Biochemist: The target is the putative pre-16S rRNA nuclease, with this sequence: MLDGRIMGLDVGDKTIGVAVSDLMGLTAQGVKTIKRVGKKKDIEELKAIIKEKQVNKIVSGLPKNMNGTLGPQGEKVIKFCELVKAETGIDVEFWDERLSTVAAERSLLEADVSRQKRKKVIDMLAAVIILQGYLDFKINS

The starting minibinder is: SAEARLRQRIRHKRKTIRVLMRAIIFKGGDPEEVARVKRKYERMVARARNLEEINETLEAWIRRLVDMLLEAMARLEQ

A model of the two together, with the target as the first chain:
Amino acid sequence: MLDGRIMGLDVGDKTIGVAVSDLMGLTAQGVKTIKRVGKKKDIEELKAIIKEKQVNKIVSGLPKNMNGTLGPQGEKVIKFCELVKAETGIDVEFWDERLSTVAAERSLLEADVSRQKRKKVIDMLAAVIILQGYLDFKINS
Amino acid sequence: SAEARLRQRIRHKRKTIRVLMRAIIFKGGDPEEVARVKRKYERMVARARNLEEINETLEAWIRRLVDMLLEAMARLEQ
């Protein structure tokens, strides 16, 4: 039983995709895409969502190379999430759904969704995919 | 095999469709419109004669849902 919602993050260089769970921990729903302007202000936006949605746990995607090693982008994500934990007091767990995110983008491409449209939606979808994958794993484990 | 690859693509598209529908509703899209679109495409899938027709139907459904999501997102930017 969850005492609060789980927040899902897709941390990129220019944007942060944000999703939250329901209180039962069954479904992920997209919240917003934050346009990054600086770590401090980005975290203030996250804090507002955390308060509004009563978030008590965070799950972030962790981009890894195809061979499972951590690259420079993954290191940036870890550093940002360390700051999020320091500023919010909320634990951050990492969950790798990069293959599922790639499959979702391929599905949009195969459906002839234009590149412009794909760019507008993919960050939101990535956060939902990350969080939903985590929730599905927790339910079935 | 080519059939196995097509079935995997169909599975991925079904997952993508579910994610899109959740996103539309969360962005304030009309749940009744999402449900009507879902029933339309599910009927088309049920009538499909083979996996290729199923796949094409799912692709059309995805295109419609992306447009619905973009429309919902644009309203929130006002």

Structural biologist: All the structures and binding effects here are predicted by computation, and none is measured.

Biochemist: The first mutant is H12D. The binder's H12, in helix 1, rests against target A103. What happens?

Structural biologist: Predicted binding is essentially unchanged, so the starting design remains the parent sequence. Aspartate also reaches A103, suggesting that this contact doesn't require a ring.

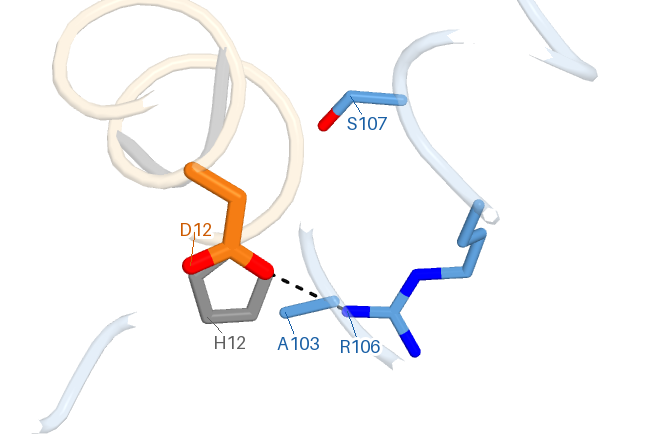
H12D near target A103, R106 and S107, with the old binder overlaid on the new pose, the old side chain gray, the new orange and target residues blue. Each close-up shows one of several predicted models, with close polar atoms joined by dashes; only those that persist from model to model count as bonds in the text.

Biochemist: What about A23K with R63M? A23 grazes target L125, while R63, in helix 3, lies against target A111 and hydrogen-bonds to its backbone.

Structural biologist: The pair is predicted to impair binding severely. No reliable bound arrangement emerges, so the new contacts are unknown. Lysine may be too large and charged to sit beside L125, but neither edit is tested alone.

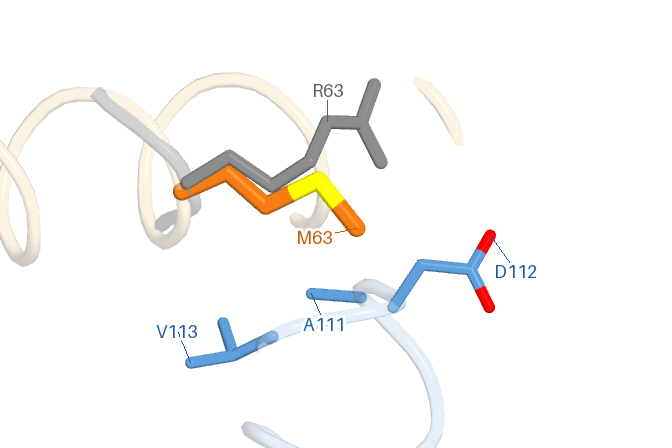
R63M overlaid on the earlier pose, near target A111, D112 and V113.

Biochemist: K13 touches target S107 and E110, forming a salt bridge with the glutamate. How does K13L fare?

Structural biologist: It is computed to be strongly unfavorable. Leucine still meets S107 but loses E110. The missing charge pair is the likely cause, and a new hydrogen bond from binder T16 to target S107 evidently doesn't compensate.

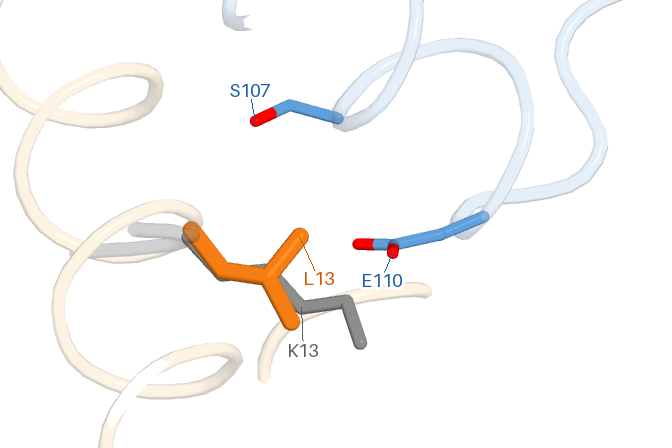
K13L beside target S107 and E110.

Biochemist: L70V shortens a helix 3 side chain that contacts target K117, K120 and V121. Does that matter?

Structural biologist: The edit is computed to be about neutral, and L70 stays. Valine retains only K117, so the leucine's extra reach seems to contribute little.

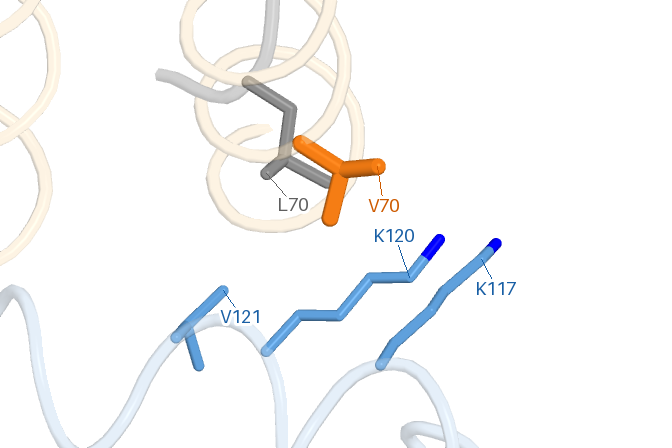
L70V with target K117, K120 and V121.

Biochemist: And F26Q? The binder's ring lies across target Q29, G30 and V31.

Structural biologist: That is predicted to improve binding, and the mutant becomes the parent sequence. Glutamine keeps only Q29, while binder A23 takes over from L20 against target L125. A polar side chain may suit this strand's backbone better, though the contacts alone don't explain the gain.

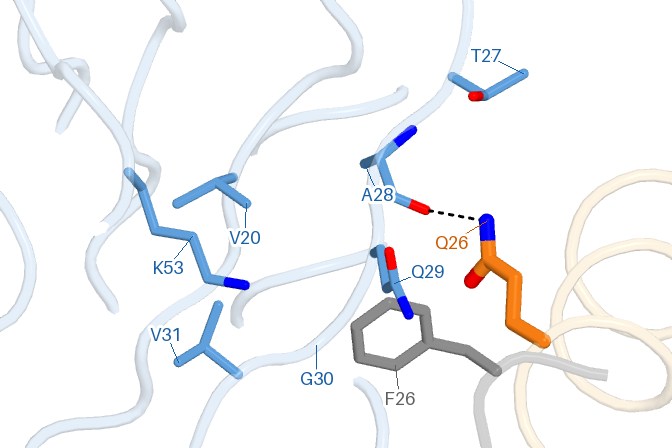
F26Q among target residues including Q29, G30 and V31.

Biochemist: Next is E59K with M73Q. E59 sits against target E110 and A111, and M73 against target M124.

Structural biologist: Together they are computed to be favorable, and both enter the parent sequence. Each new residue keeps the same neighbors, and binder R63 gains a salt bridge to target D112. Removing a negative charge beside E110 plausibly relieves repulsion, but the credit can't be divided between the edits.

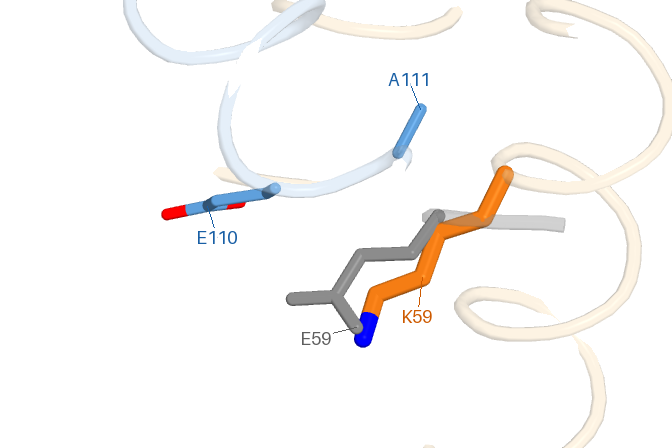
E59K next to target E110 and A111.

Biochemist: The binder's Q26 now touches target Q29. What does Q26T do?

Structural biologist: It is predicted to impair binding greatly, so glutamine stays. The binder can no longer be placed on the target with confidence. Threonine is shorter and branches next to the backbone, which could both limit its reach and strain the helix.

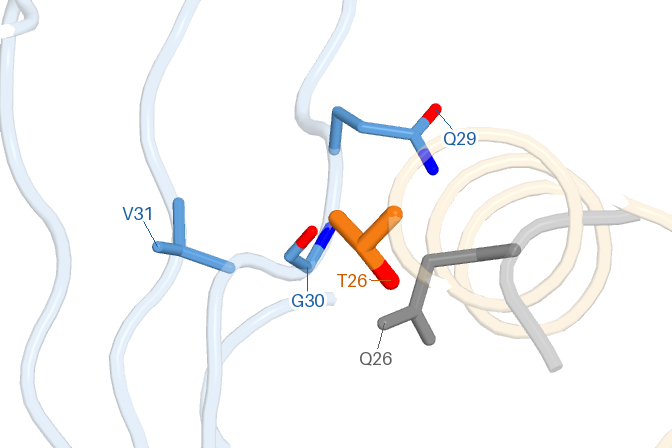
Q26T overlaid on the earlier pose, by target Q29, G30 and V31.

Biochemist: How about K27Q plus I62E? K27 contacts target M124, and I62 contacts target A111.

Structural biologist: This mutant is computed to be unfavorable. Both contacts persist, and E62 hydrogen-bonds to target S107, but binder K13 and T16 lose their packing against that serine. Partly burying a carboxylate may cost more than the bond returns, although K27Q could contribute too.

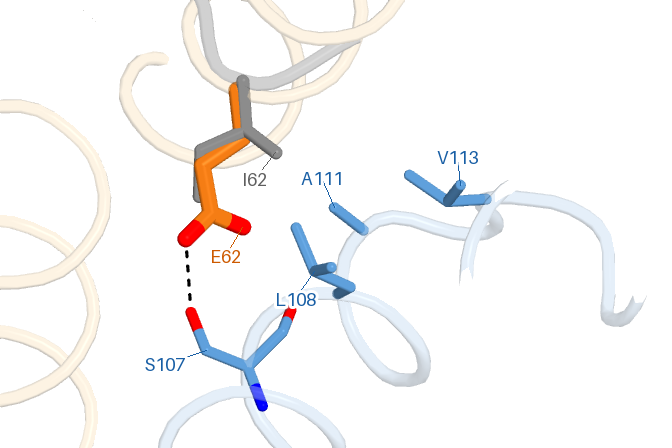
I62E with target S107, L108, A111 and V113.

Biochemist: D67 forms a salt bridge with target K117. What if it becomes the amide, D67N?

Structural biologist: The edit is predicted to impair binding. Asparagine still hydrogen-bonds to K117, but the ionic pairing is gone. Since the two side chains are nearly the same shape, the negative charge is probably what counts.

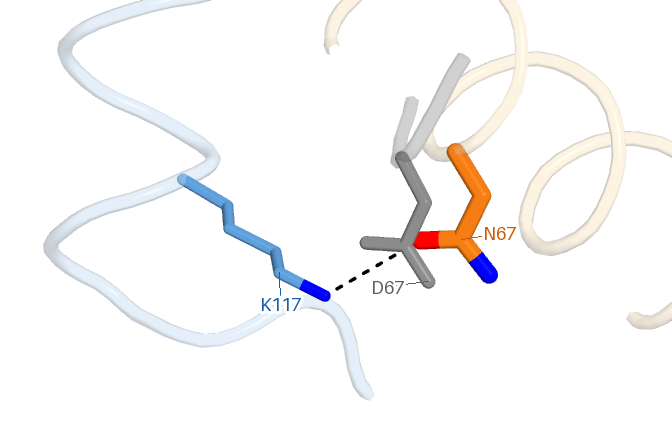
D67N facing target K117.

Biochemist: Then K13Y with K59L. K13 touches target S107 and pairs with E110, while K59 lies against target E110 and A111.

Structural biologist: The combination is computed to be unfavorable. Tyrosine keeps both neighbors, with a hydrogen bond replacing the salt bridge. L59 keeps its neighbors too, but binder R63 loses its bridge to target D112. Stripping positive charge from around E110 is a likely reason, consistent with K13L, though each edit's share is unknown.

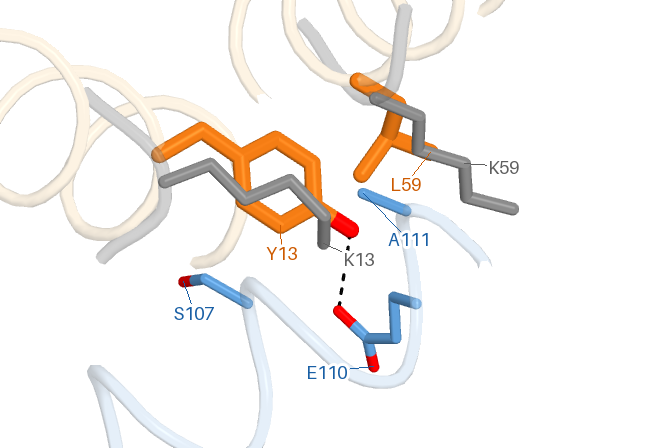
K13Y and K59L around target S107, E110 and A111.

Biochemist: K15, in helix 1, makes a salt bridge with target D136. How does K15F turn out?

Structural biologist: It is predicted to improve binding and joins the parent sequence. The ring settles against target I129, Q132 and G133, while binder R18 takes up the bridge to D136. Glycine leaves room on a helix surface, so the binder probably gains nonpolar burial while D136 still has a partner.

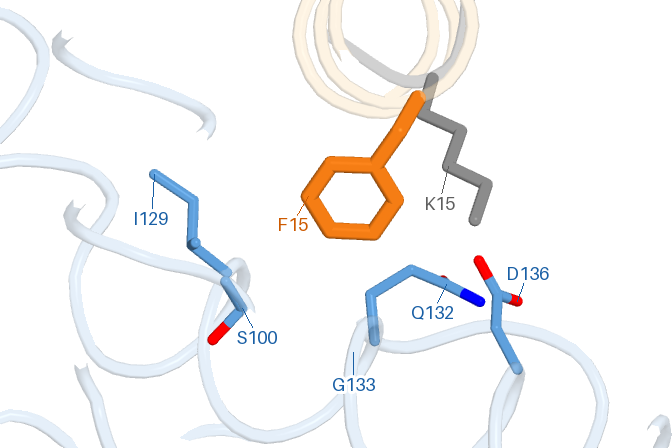
K15F near target I129, Q132, G133 and D136.

Biochemist: And K27R, where the lysine leans on target M124?

Structural biologist: Computed binding hardly moves, and K27 is retained. Arginine meets M124 too, presumably because either long side chain can lie along the methionine.

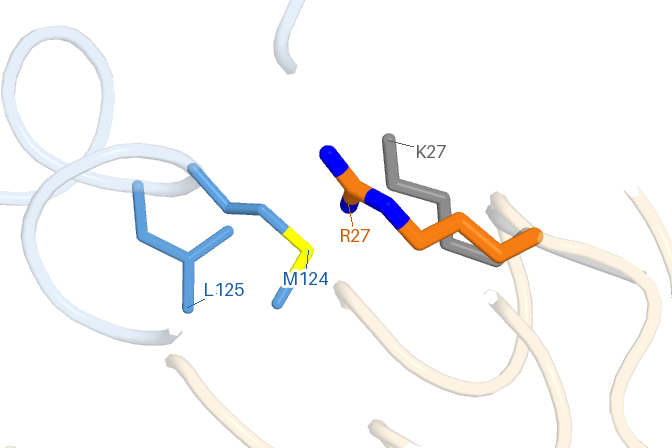
K27R beside target M124 and L125.

Biochemist: What of R63V with D67M? R63 hydrogen-bonds to the backbone of target A111 and pairs with D112, and D67 pairs with target K117.

Structural biologist: These edits are predicted to impair binding. Valine merely touches A111, methionine finds no stable partner, and binder V66 loses contact with target K117. Both salt bridges vanish, and D67N suggests that losing the one to K117 could be enough.

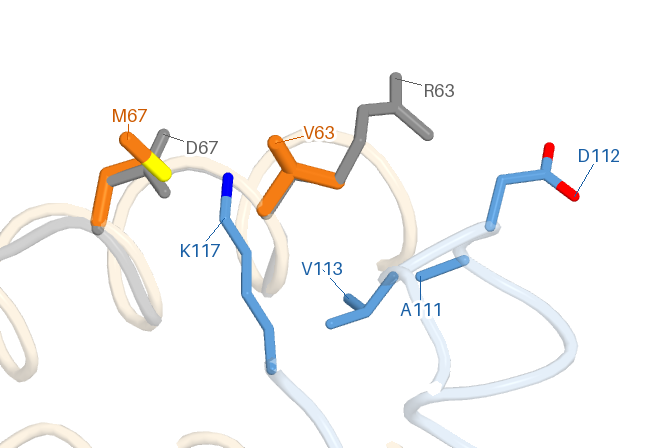
R63V and D67M with target A111, D112, V113 and K117.

Biochemist: R22 touches target T27 and hydrogen-bonds to target Q132. What does R22Y give?

Structural biologist: No appreciable change in binding is predicted, so the parent sequence stands. Tyrosine rests against both residues without the hydrogen bond, and its ring contact may make up the difference.

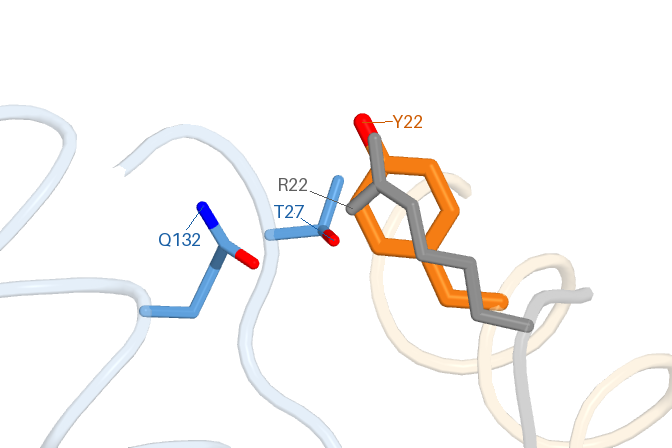
R22Y by target T27 and Q132.

Biochemist: Now V19L with Q26I. In the current parent sequence, V19 contacts target Q132, and Q26 hydrogen-bonds to the backbone of target G30.

Structural biologist: That mutant is computed to be highly unfavorable. Leucine adds target V128 and I129, but binder F15 loses I129 and binder R22 loses its bond to Q132. Isoleucine touches G30 without hydrogen bonding. Crowding at 19 could be responsible, as could branching at 26, which echoes Q26T.

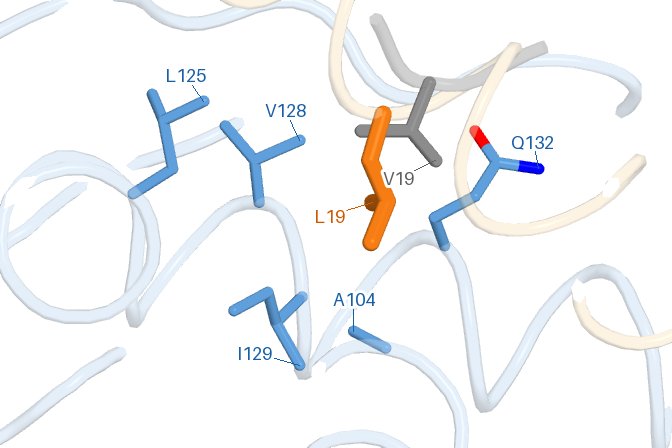
V19L among target A104, L125, V128, I129 and Q132.

Biochemist: Back at R22, with its contact to target T27 and bond to Q132, what about R22H?

Structural biologist: It is computed to be roughly neutral, and arginine stays. Histidine keeps only T27. Taken with the tyrosine result, this suggests that the bond to Q132 is dispensable.

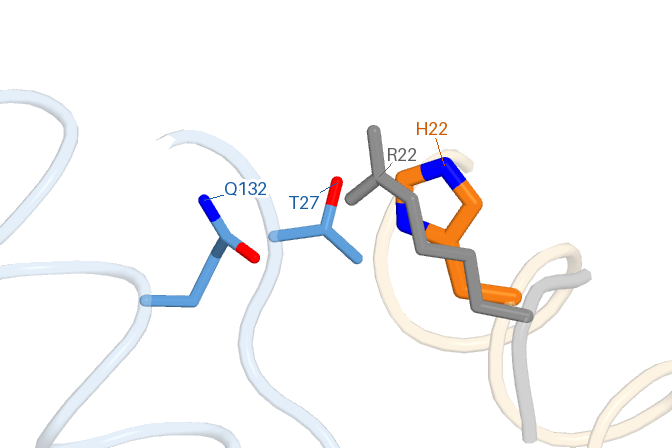
R22H near target T27 and Q132.

Biochemist: How do D67H and L70Y behave together? D67 pairs with target K117, and L70 lies along target K117 and K120.

Structural biologist: They are predicted to impair binding sharply. Tyrosine keeps both lysines, but histidine makes no lasting contact, and binder V66 loses target K117 and V121. The broken salt bridge probably hurts, and the bulky rings may also displace this part of helix 3.

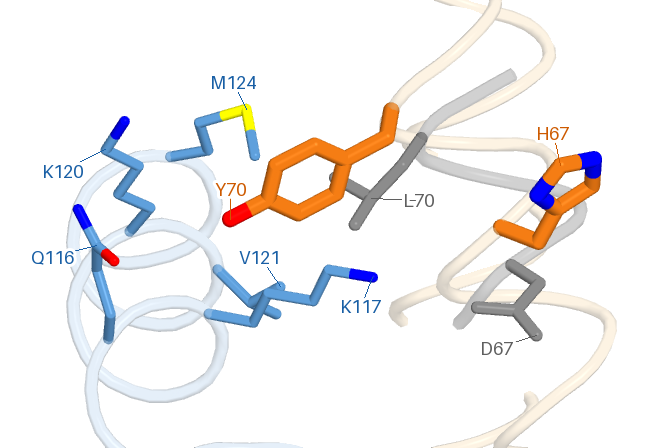
D67H and L70Y near target residues including K117, K120 and V121.

Biochemist: And L20I with R63F? L20 only brushes target V121 and L125, while R63 has its bond to target A111 and its bridge to D112.

Structural biologist: Predicted binding stays about level, and neither edit is kept. Isoleucine skims target L108 and L125, and phenylalanine rests against D112. The arginine's polar contacts therefore look replaceable, unless the two edits offset each other.

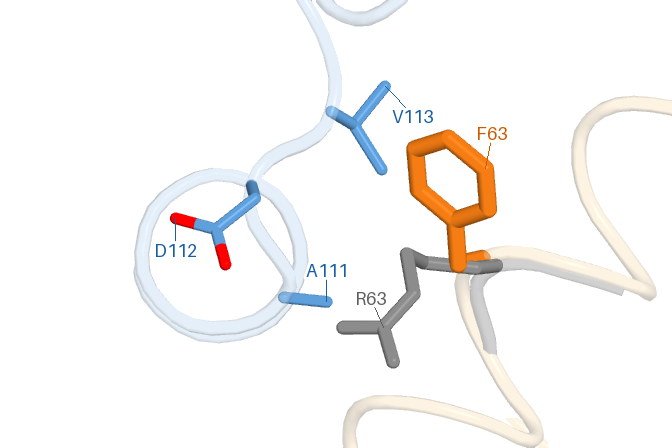
R63F beside target A111, D112 and V113.

Biochemist: F15 covers target I129, Q132 and G133. What happens with F15L?

Structural biologist: The computed effect is negligible, so F15 remains. Leucine keeps only Q132, while binder V19 picks up target L125 and V128. That adjustment may let a smaller hydrophobic residue serve about as well.

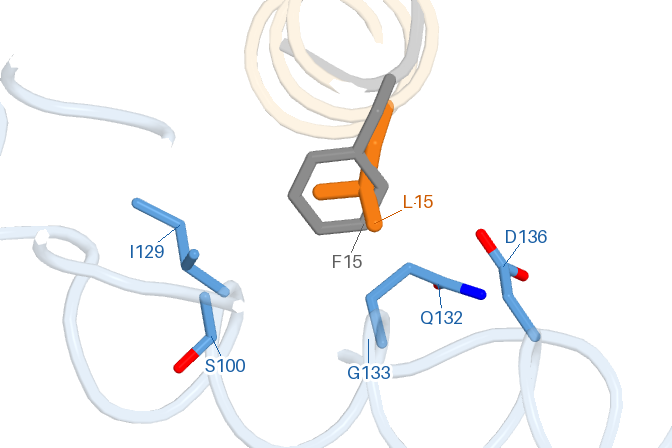
F15L near target I129, Q132, G133 and D136.

Biochemist: Which design comes out best overall?

Structural biologist: The one carrying K15F, F26Q, E59K and M73Q, a combination predicted to improve binding greatly over the start, with a confidently modelled interface. Its sequence is: SAEARLRQRIRHKRFTIRVLMRAIIQKGGDPEEVARVKRKYERMVARARNLEEINETLKAWIRRLVDMLLEAQARLEQ

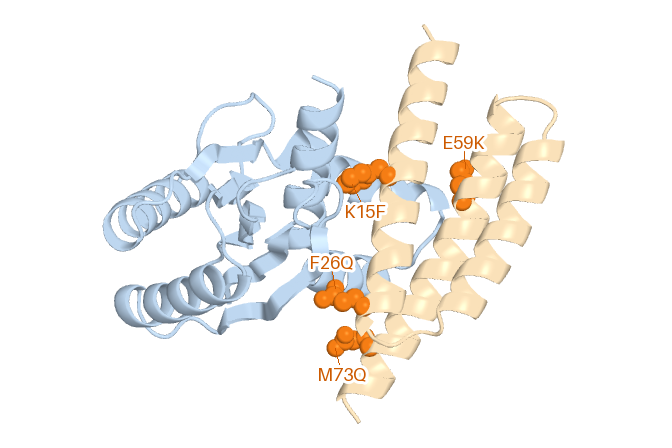
The final complex, with the target pale blue, the binder pale orange and side chains that differ from the start as orange spheres.

Biochemist: So what does this target want from a binder?

Structural biologist: The predictions favor complementary charges, most clearly lysine at binder position 13 for target E110 and aspartate at 67 for target K117. They also favor lysine at 59 and glutamine at 73, though only as a pair. On helix 1, they prefer a hydrophobic residue at 15, either phenylalanine or leucine, near target Q132, and glutamine at 26 beside the target's Q29 and G30 strand. Binder positions 12, 22, 27 and 70 tolerate the single edits tried, and 20 and 63 tolerate one joint change.

They argue against neutralizing 13 or 67 and against threonine at 26. With less certainty, because the edits come in pairs, they also discourage an acid at 59 or 62, lysine at 23, isoleucine at 26, and added bulk at 19 or 70.